Reshaping an antibody Fv against an Imm74 family immunity protein

The target is an Imm74 family immunity protein from Bacillales, or possibly one domain of it. Its site consists mostly of strands and loops, mixing hydrophobic side chains with serines and glutamates.

Target sequence: MKIIGTSSYIKIQDFVGKSMIIEGEMIVNGFVAYKSSMTHWEEPNRHIIVSDEDRERLIKAVVEESKNKGFSIEFE

Starting antibody Fv: VH: EVKLVESGGGLVKPGGSLKLSCTASGIELSRHIMSWVRQIPEKRLEWVASIMRSGTAYYPDSVKGRFTISRDNVRNILYLQMSSLRSEDTALYYCARLGYLNYWGQGTLVTVSS VL: DIVMTQAAFSNPVTLGTSASISCRSTKSVDEDDFYYNFYWYLQKPGQSPQLLIYQISELASGVPDRFSSSGSGTDFTLRISRVEAEDVGVYYCAQEYLAQVTFGGGTKLEIK

The predicted pose of the binder on its target:
Amino acid sequence: MKIIGTSSYIKIQDFVGKSMIIEGEMIVNGFVAYKSSMTHWEEPNRHIIVSDEDRERLIKAVVEESKNKGFSIEFE
Amino acid sequence: EVKLVESGGGLVKPGGSLKLSCTASGIELSRHIMSWVRQIPEKRLEWVASIMRSGTAYYPDSVKGRFTISRDNVRNILYLQMSSLRSEDTALYYCARLGYLNYWGQGTLVTVSS
Amino acid sequence: DIVMTQAAFSNPVTLGTSASISCRSTKSVDEDDFYYNFYWYLQKPGQSPQLLIYQISELASGVPDRFSSSGSGTDFTLRISRVEAEDVGVYYCAQEYLAQVTFGGGTKLEIK
Repeated sequence: MKIIGTSSYIKIQDFVGKSMIIEGEMIVNGFVAYKSSMTHWEEPNRHIIVSDEDRERLIKAVVEESKNKGFSIEFE
Repeated sequence: EVKLVESGGGLVKPGGSLKLSCTASGIELSRHIMSWVRQIPEKRLEWVASIMRSGTAYYPDSVKGRFTISRDNVRNILYLQMSSLRSEDTALYYCARLGYLNYWGQGTLVTVSS
Repeated sequence: DIVMTQAAFSNPVTLGTSASISCRSTKSVDEDDFYYNFYWYLQKPGQSPQLLIYQISELASGVPDRFSSSGSGTDFTLRISRVEAEDVGVYYCAQEYLAQVTFGGGTKLEIK
């Protein structure tokens, strides 16, 4: 999983190449992401449904990847 | 629908103090970085304060020590306490969330004049 | 201290032609730094500023694709293809690092 971030969102990309923008806020040494913003994949994959199970799987993957970067990503 | 409404502007003499308020609806201020940005009439924008979720505040050198950003999480109001005001502080003051999730108020005018 | 420099006026353009607005920063920044961002704002007459571009080249929601932006290091450019009358206003670049923001001086778009 690849994670690219700014002050108010992160963009994640899975190994298949689907990407999602997850809104949030930067904090000192980290980012707080909003689960409620995980509503759709970016084009051309917008038609693929994001289920609750998909959301939880993606959250777990993001948190795991962030540990390797020394950068805390928390979800609310 | 997010709405930010500034108030508390007015005329003040140099050396005086003024406290601006920004009442927010549709957004919970305690969850976001919030900023004050001022605009000298018909001229440039200047950032003057930000407050992070933690309460950590940042200021440019031009206002540091004179301005204090704060918020009331219960009433959902952002504040800018201004003291030792100078004529160059005369501006329209916006309450804003900057960047990707972008919201601005309409501004409140502060005039510092003898 | 970071200074963002813009010319006060664009080169005048005819409606339907292209315009370019430049912004120069005194500090080169790492585009991959998480705390870094670069914005373009438009302030139309009588309105609050509105976001056009974030993260150097990304269009904000609702912004027409005739707007584009590029740049790196210290030099950034906003381009408007097919300028329309509604594009009149002042264009500001801005650089953010860890919630600390610097605006450019603004460039007023002039139409012949």

The structures and binding effects described here may be plausible, but all are computed rather than measured. Binder residues carry a VH or VL label, and unlabelled residues belong to the target. Numbering is sequential along each chain, not an antibody scheme. Each mutant is built on the running best, initially the starting Fv.

1. VH M52→L changes a CDR-H2 methionine lying against M26, I27 and V28. The way I see it, this is a non-event for predicted binding, and the starting design stays. Leucine reaches only M26, which suggests the other contacts add little.

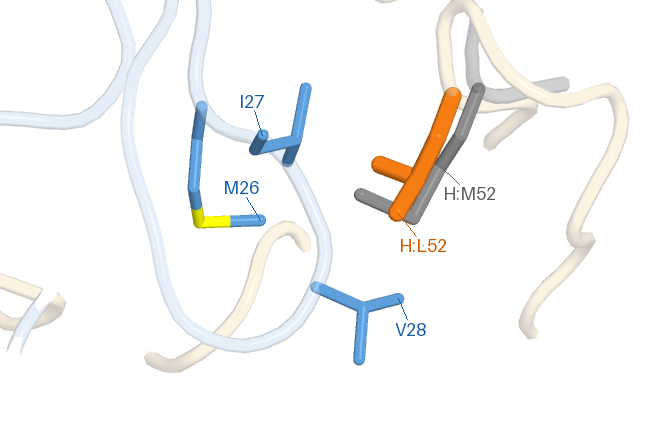
VH M52→L beside M26, I27 and V28, with the old side chain gray, the new one orange and target residues blue. Each close-up shows one of several predicted models, with close polar atoms joined by dashes; the discussion ignores those that don't recur across predictions.

2. VL N37→D puts a charge on a CDR-L1 residue resting against T6. In simulations of the complex, this mutant is predicted to bind far more favorably and becomes the running best. Aspartate keeps T6 and hydrogen-bonds to Y9, whose hydroxyl probably suits a charged acceptor. The pose also shifts: VH R31 leaves Y34 and E76, while VH R53 settles against Y34.

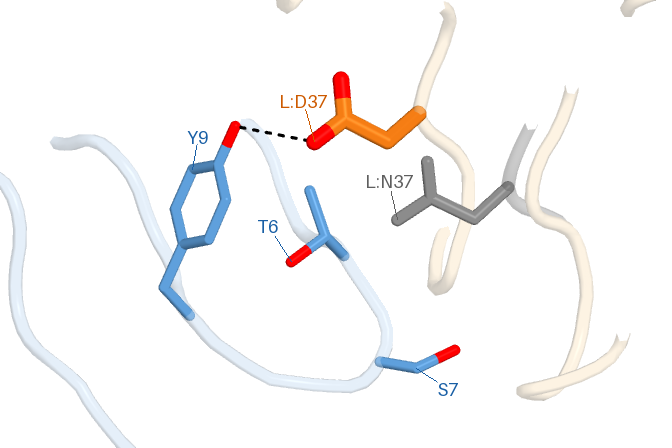
VL N37→D with T6, S7 and Y9.

3. VL F34→E/Y35→N/L98→F alters CDR-L1 and CDR-L3. VL F34 nestles among G5, I10, F31, F71 and I73; VL Y35 lies against T6, S7, M26 and F71; VL L98 grazes S7 and M26. Predicted engagement fades sharply, and the mutant is dropped. No reliable pose emerges, so I can only suspect that polar replacements suit the hydrophobic surface poorly.

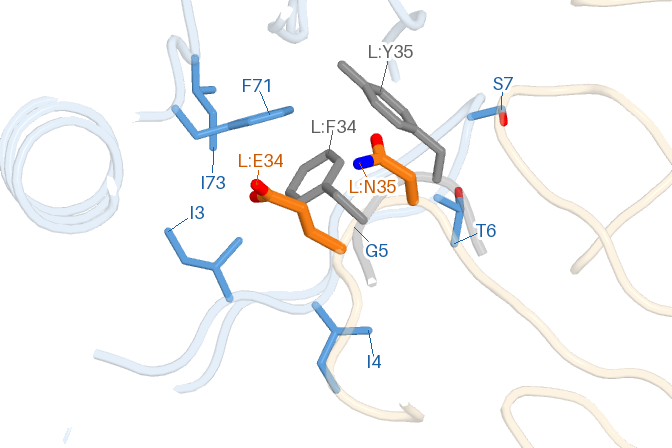
VL F34→E/Y35→N laid onto the earlier pose, near G5, T6, F71 and I73.

4. VL Y35→A trims that tyrosine alone, which also hydrogen-bonds to the backbone of I27 and G30. The substitution appears highly detrimental to modelled binding and is discarded. Alanine retains only a backbone-to-backbone bond with G5, so the ring's packing and the hydroxyl's bonds probably supply much of this position's value.

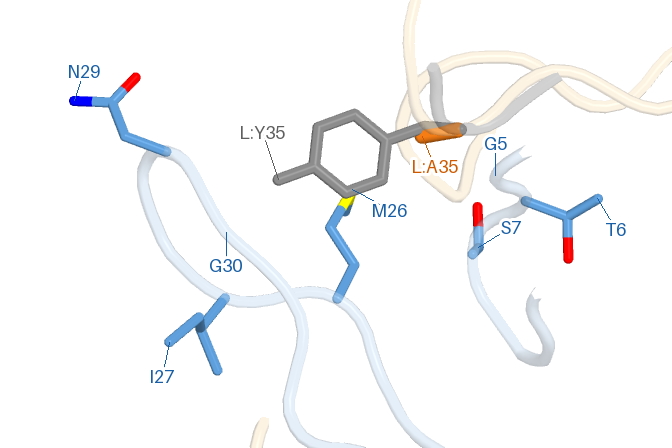
VL Y35→A with G5, M26, I27 and G30.

5. VL D37→H replaces the aspartate that touches T6 and bonds to Y9. I'd call it a heavy loser for predicted binding, so aspartate stays. Histidine touches T6 and S7 and bonds to the S7 backbone, while the pose shifts and VH R31 regains its original contacts. These apparently cannot make up for losing the carboxylate at Y9.

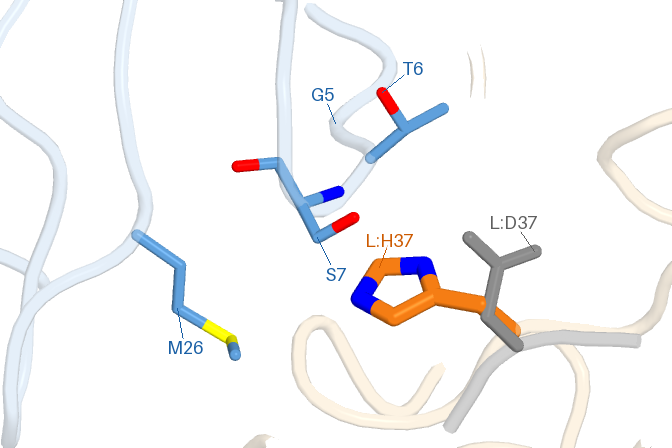
VL D37→H near T6 and S7, with the old binder laid onto the new pose.

6. VH S54→D/VL D33→K/VL Y35→N changes a CDR-H2 serine bonded to E25, a CDR-L1 aspartate skimming G5, and the tyrosine against M26 and F71. As I see it, this is a large predicted loss, and nothing carries forward. In a shifted pose, VH D54 loses E25, VL K33 still skims G5, and VL N35 keeps only G5 and M26. Removing the tyrosine could suffice to explain it, though repulsion from E25 may contribute.

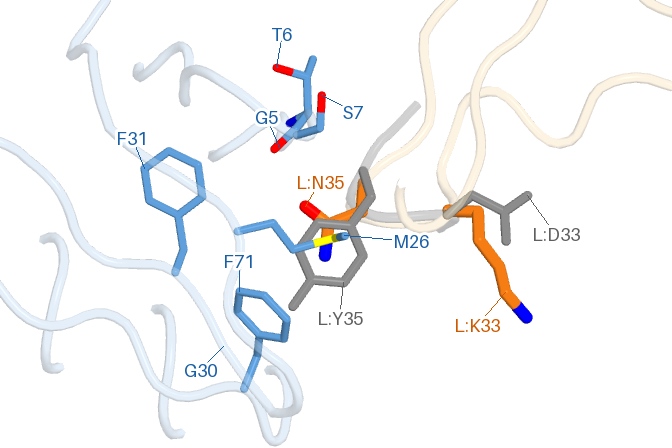
VL Y35→N/D33→K with G5, M26, G30 and F71.

7. VH R53→S/VL D33→Y/VL L98→I replaces a CDR-H2 arginine lying on Y34, the aspartate near G5, and the leucine near S7 and M26. From simulations, the mutant is expected to bind far less favorably than the running best and is set aside. Serine bonds to E25, tyrosine meets K69 and isoleucine rests on M26. Those gains don't explain the result; losing arginine beside an acidic surface might.

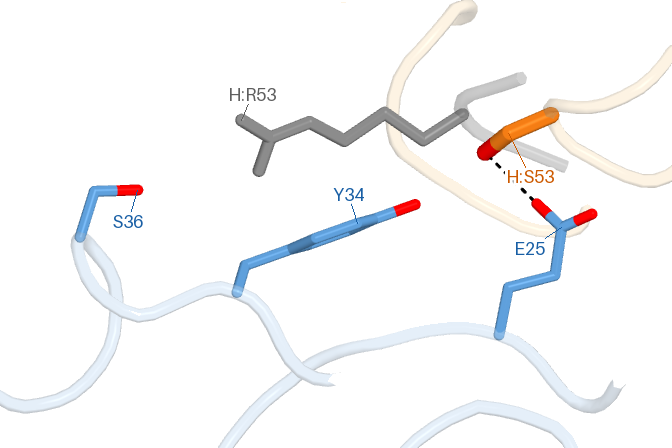
VH R53→S with E25, Y34 and S36.

8. VH R31→K swaps a CDR-H1 arginine that now only brushes E23 and S36. Predicted engagement remains steady, and arginine stays. Lysine just grazes E23, as might be expected of a position on the fringe of the interface.

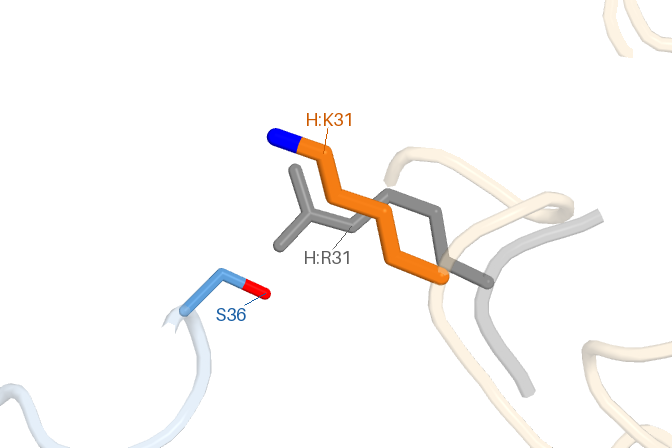
VH R31→K near S36.

9. VH L101→E changes a CDR-H3 leucine in glancing contact with E23. It appears inconsequential for computed binding and is not kept. Glutamate sits near the like-charged E23, but VH R97 gains a salt bridge to that residue, perhaps offsetting any repulsion.

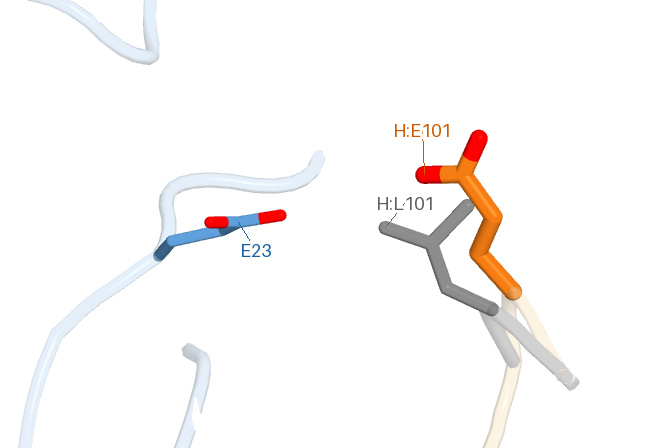
VH L101→E near E23.

10. VH S54→R/G99→S changes the serine bonded to E25 and a CDR-H3 glycine with no lasting contact. I'd call this a predicted winner, and it becomes the running best. Arginine keeps the backbone bond to E25, lies along E25 and V32, and forms a salt bridge with E76. The new serine bonds to S8, and VH R97 pairs with E23. Better charge matching plausibly helps, but neither substitution can be credited alone.

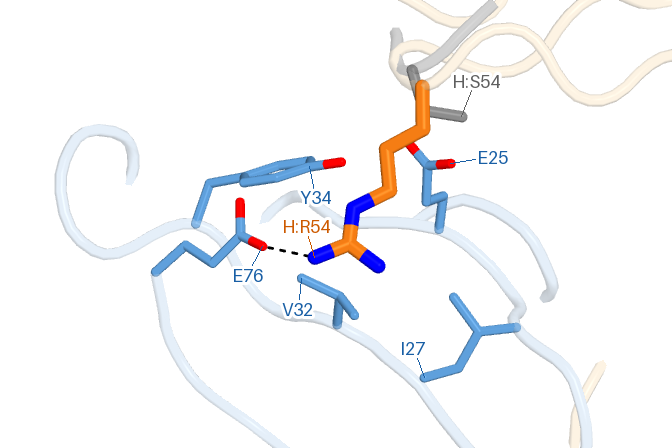
VH S54→R with E25, V32 and E76.

11. VL F34→Q replaces the phenylalanine among G5, I10, F31, F71 and I73. To my eye, this is a loss for modelled binding, so phenylalanine stays. Glutamine touches only F71; a flexible polar amide probably cannot fill this hydrophobic patch as the ring does.

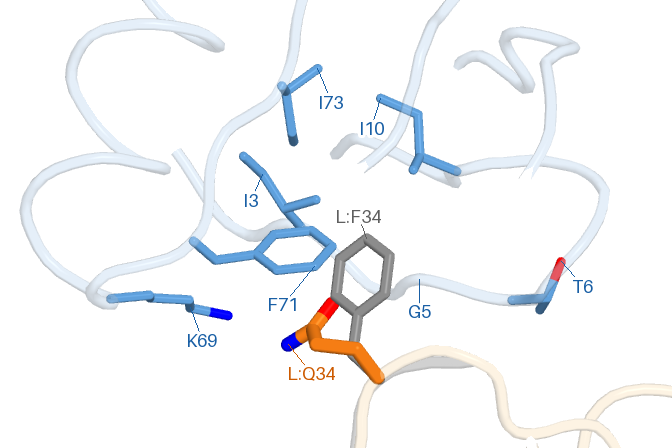
VL F34→Q with G5, I10, F71 and I73.

12. VH Y58→W/VL F34→Q repeats that substitution and enlarges a CDR-H2 tyrosine resting on M26. In simulations, the mutant is predicted to bind less favorably than the running best and is dropped. Tryptophan still rests on M26 and glutamine again reaches only F71, so the larger ring seemingly offers no rescue.

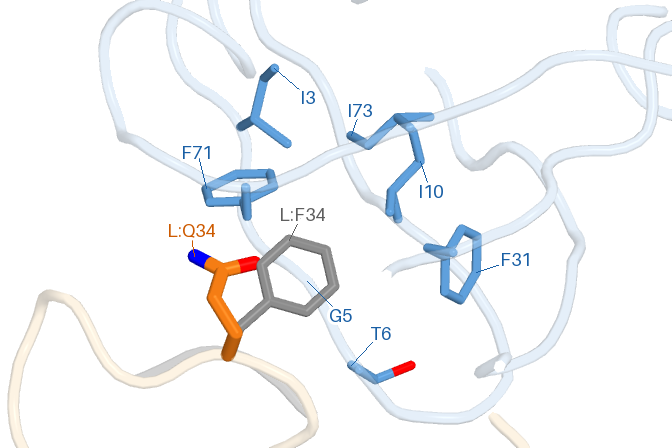
VL F34→Q with I10, F31, F71 and I73.

13. VL Y54→T shortens a framework tyrosine that leans on I21 and hydrogen-bonds to E42. Engagement is predicted to fade, and tyrosine is retained. Threonine merely brushes Y9, presumably too short to reach either former partner. The bond from VH S99 to S8 also disappears.

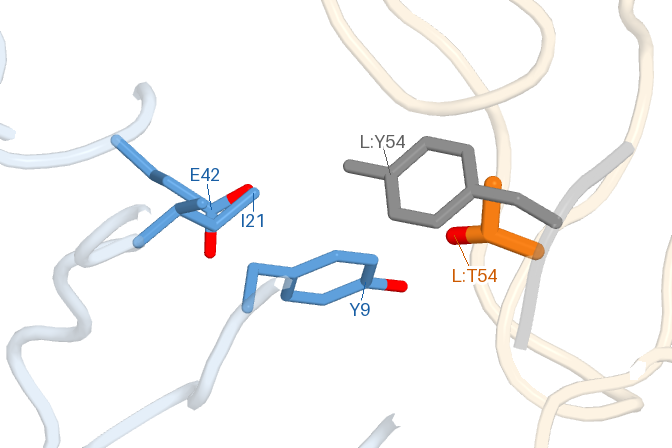
VL Y54→T with Y9, I21 and E42.

14. VL D37→Q puts a longer, neutral side chain in place of the aspartate against T6 and Y9. It appears detrimental to predicted binding and is not adopted. Glutamine still touches T6 and bonds to Y9, but no longer packs against Y9. A hydrogen bond alone seems insufficient; aspartate's charge or compactness probably matters too.

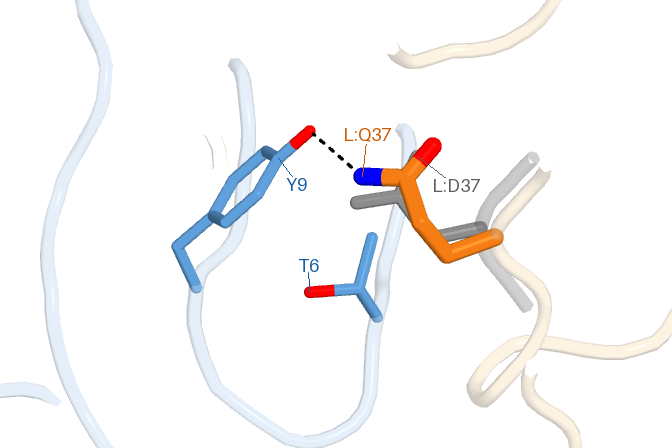
VL D37→Q with T6 and Y9.

15. VL Y35→T/Y54→W replaces the tyrosine contacting T6, M26, G30 and F71 and the one spanning I21 and E42. I'd call it a big loser for computed binding, and both tyrosines stay. Threonine keeps only M26 and the G5 backbone bond, while tryptophan covers Y9 and I21 without bonding to E42. Both changes may hurt, given the earlier single substitutions at these positions.

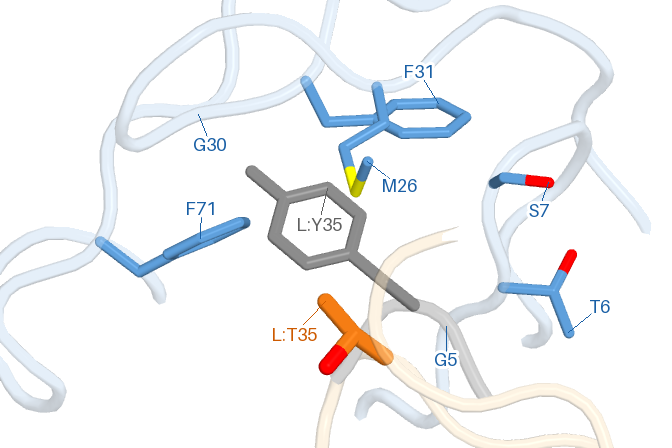
VL Y35→T with G5, M26, G30 and F71.

16. VH T56→S/VH L101→K/VL E96→D changes two residues with no stable target contact and a CDR-L3 glutamate that grazes S7. The way I see it, this is a predicted gain, and it becomes the running best. The VH positions remain out of contact, while aspartate bonds to S7 and VL A99 loses its backbone bond there. The shorter acid may fit better, or lysine may complement the target's nearby acids; the effects can't be separated.

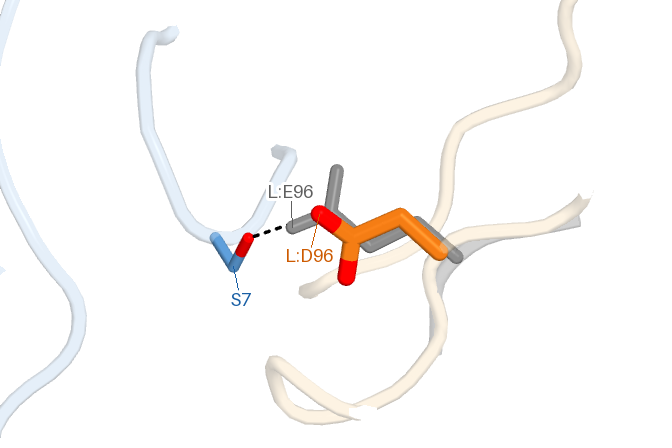
VL E96→D beside S7.

17. VH S30→R/I33→Y/M52→F changes a CDR-H1 serine without steady contact, an isoleucine on S8 and E25, and the methionine now on E25. In simulations, the mutant is predicted to bind about as favorably as the running best, which stands. Arginine finds no partner, tyrosine keeps only S8, and phenylalanine spans S7, S8 and E25. The rings seem to redistribute packing without improving it.

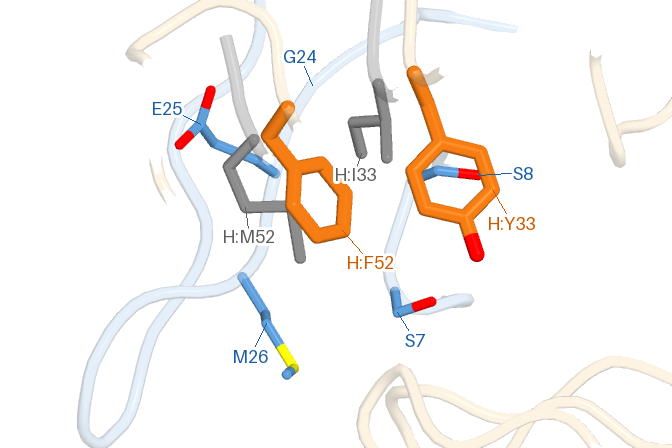
VH M52→F/I33→Y with S7, S8 and E25.

18. VH R53→S/VL F34→Y/VL D96→N alters the arginine contacting E25 and Y34, the phenylalanine in the hydrophobic patch, and the aspartate bonded to S7. Modelled engagement fades, and the mutant is discarded. Serine only skims E25 and Y34, tyrosine holds just F71, and asparagine preserves the S7 bond. The first two substitutions are the likelier causes, with the added tyrosine hydroxyl perhaps awkward to bury.

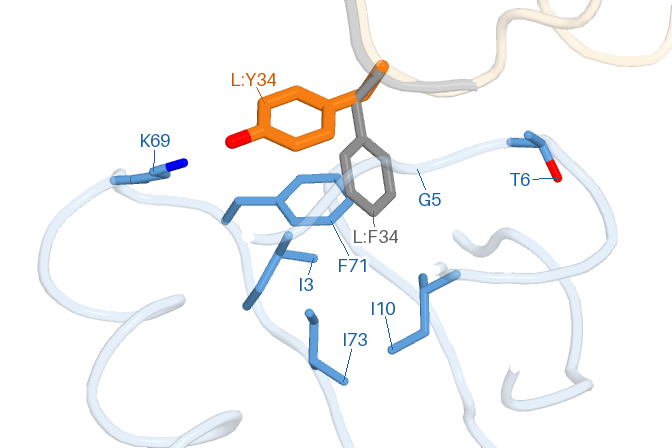
VL F34→Y with G5, I10, F71 and I73.

The best design overall is mutant 16, which carries VH S54→R/T56→S/G99→S/L101→K and VL N37→D/E96→D. It is predicted to bind far better than the starting Fv, with a confidently modelled interface.

Final sequence: VH: EVKLVESGGGLVKPGGSLKLSCTASGIELSRHIMSWVRQIPEKRLEWVASIMRRGSAYYPDSVKGRFTISRDNVRNILYLQMSSLRSEDTALYYCARLSYKNYWGQGTLVTVSS VL: DIVMTQAAFSNPVTLGTSASISCRSTKSVDEDDFYYDFYWYLQKPGQSPQLLIYQISELASGVPDRFSSSGSGTDFTLRISRVEAEDVGVYYCAQDYLAQVTFGGGTKLEIK

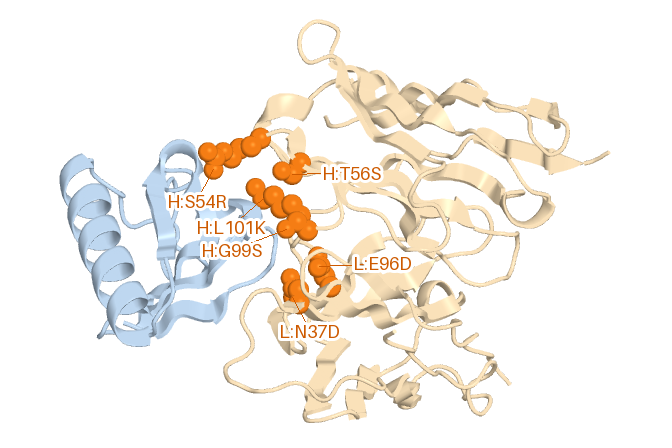
The whole final complex, with the target pale blue, the binder pale orange and side chains that differ from the start as orange spheres.

The predictions favor a binder anchored by CDR-L1. They call for phenylalanine at VL 34 against I10, F31 and F71, and tyrosine at VL 35 to cover M26 and bond to the G30 backbone. At VL 37, a short, charged aspartate facing Y9 does better than asparagine, histidine or glutamine. The framework contributes too, with tyrosine at VL 54 reaching both I21 and E42.

Along the acidic stretch of E23, E25 and E76, the favored design presents arginines at VH 53, 54 and 97. Small polar residues, serine at VH 99 and aspartate at VL 96, meet S8 and S7. These preferences are less certain, since they rest on combined substitutions or, for VH 97, on contacts alone.

The substitutions tried at VH 30, 31, 33 and 52 make little predicted difference. What the models argue against is replacing the VL aromatic anchors with small or polar residues, giving up VL D37 and, more tentatively, shortening VH R53 to serine.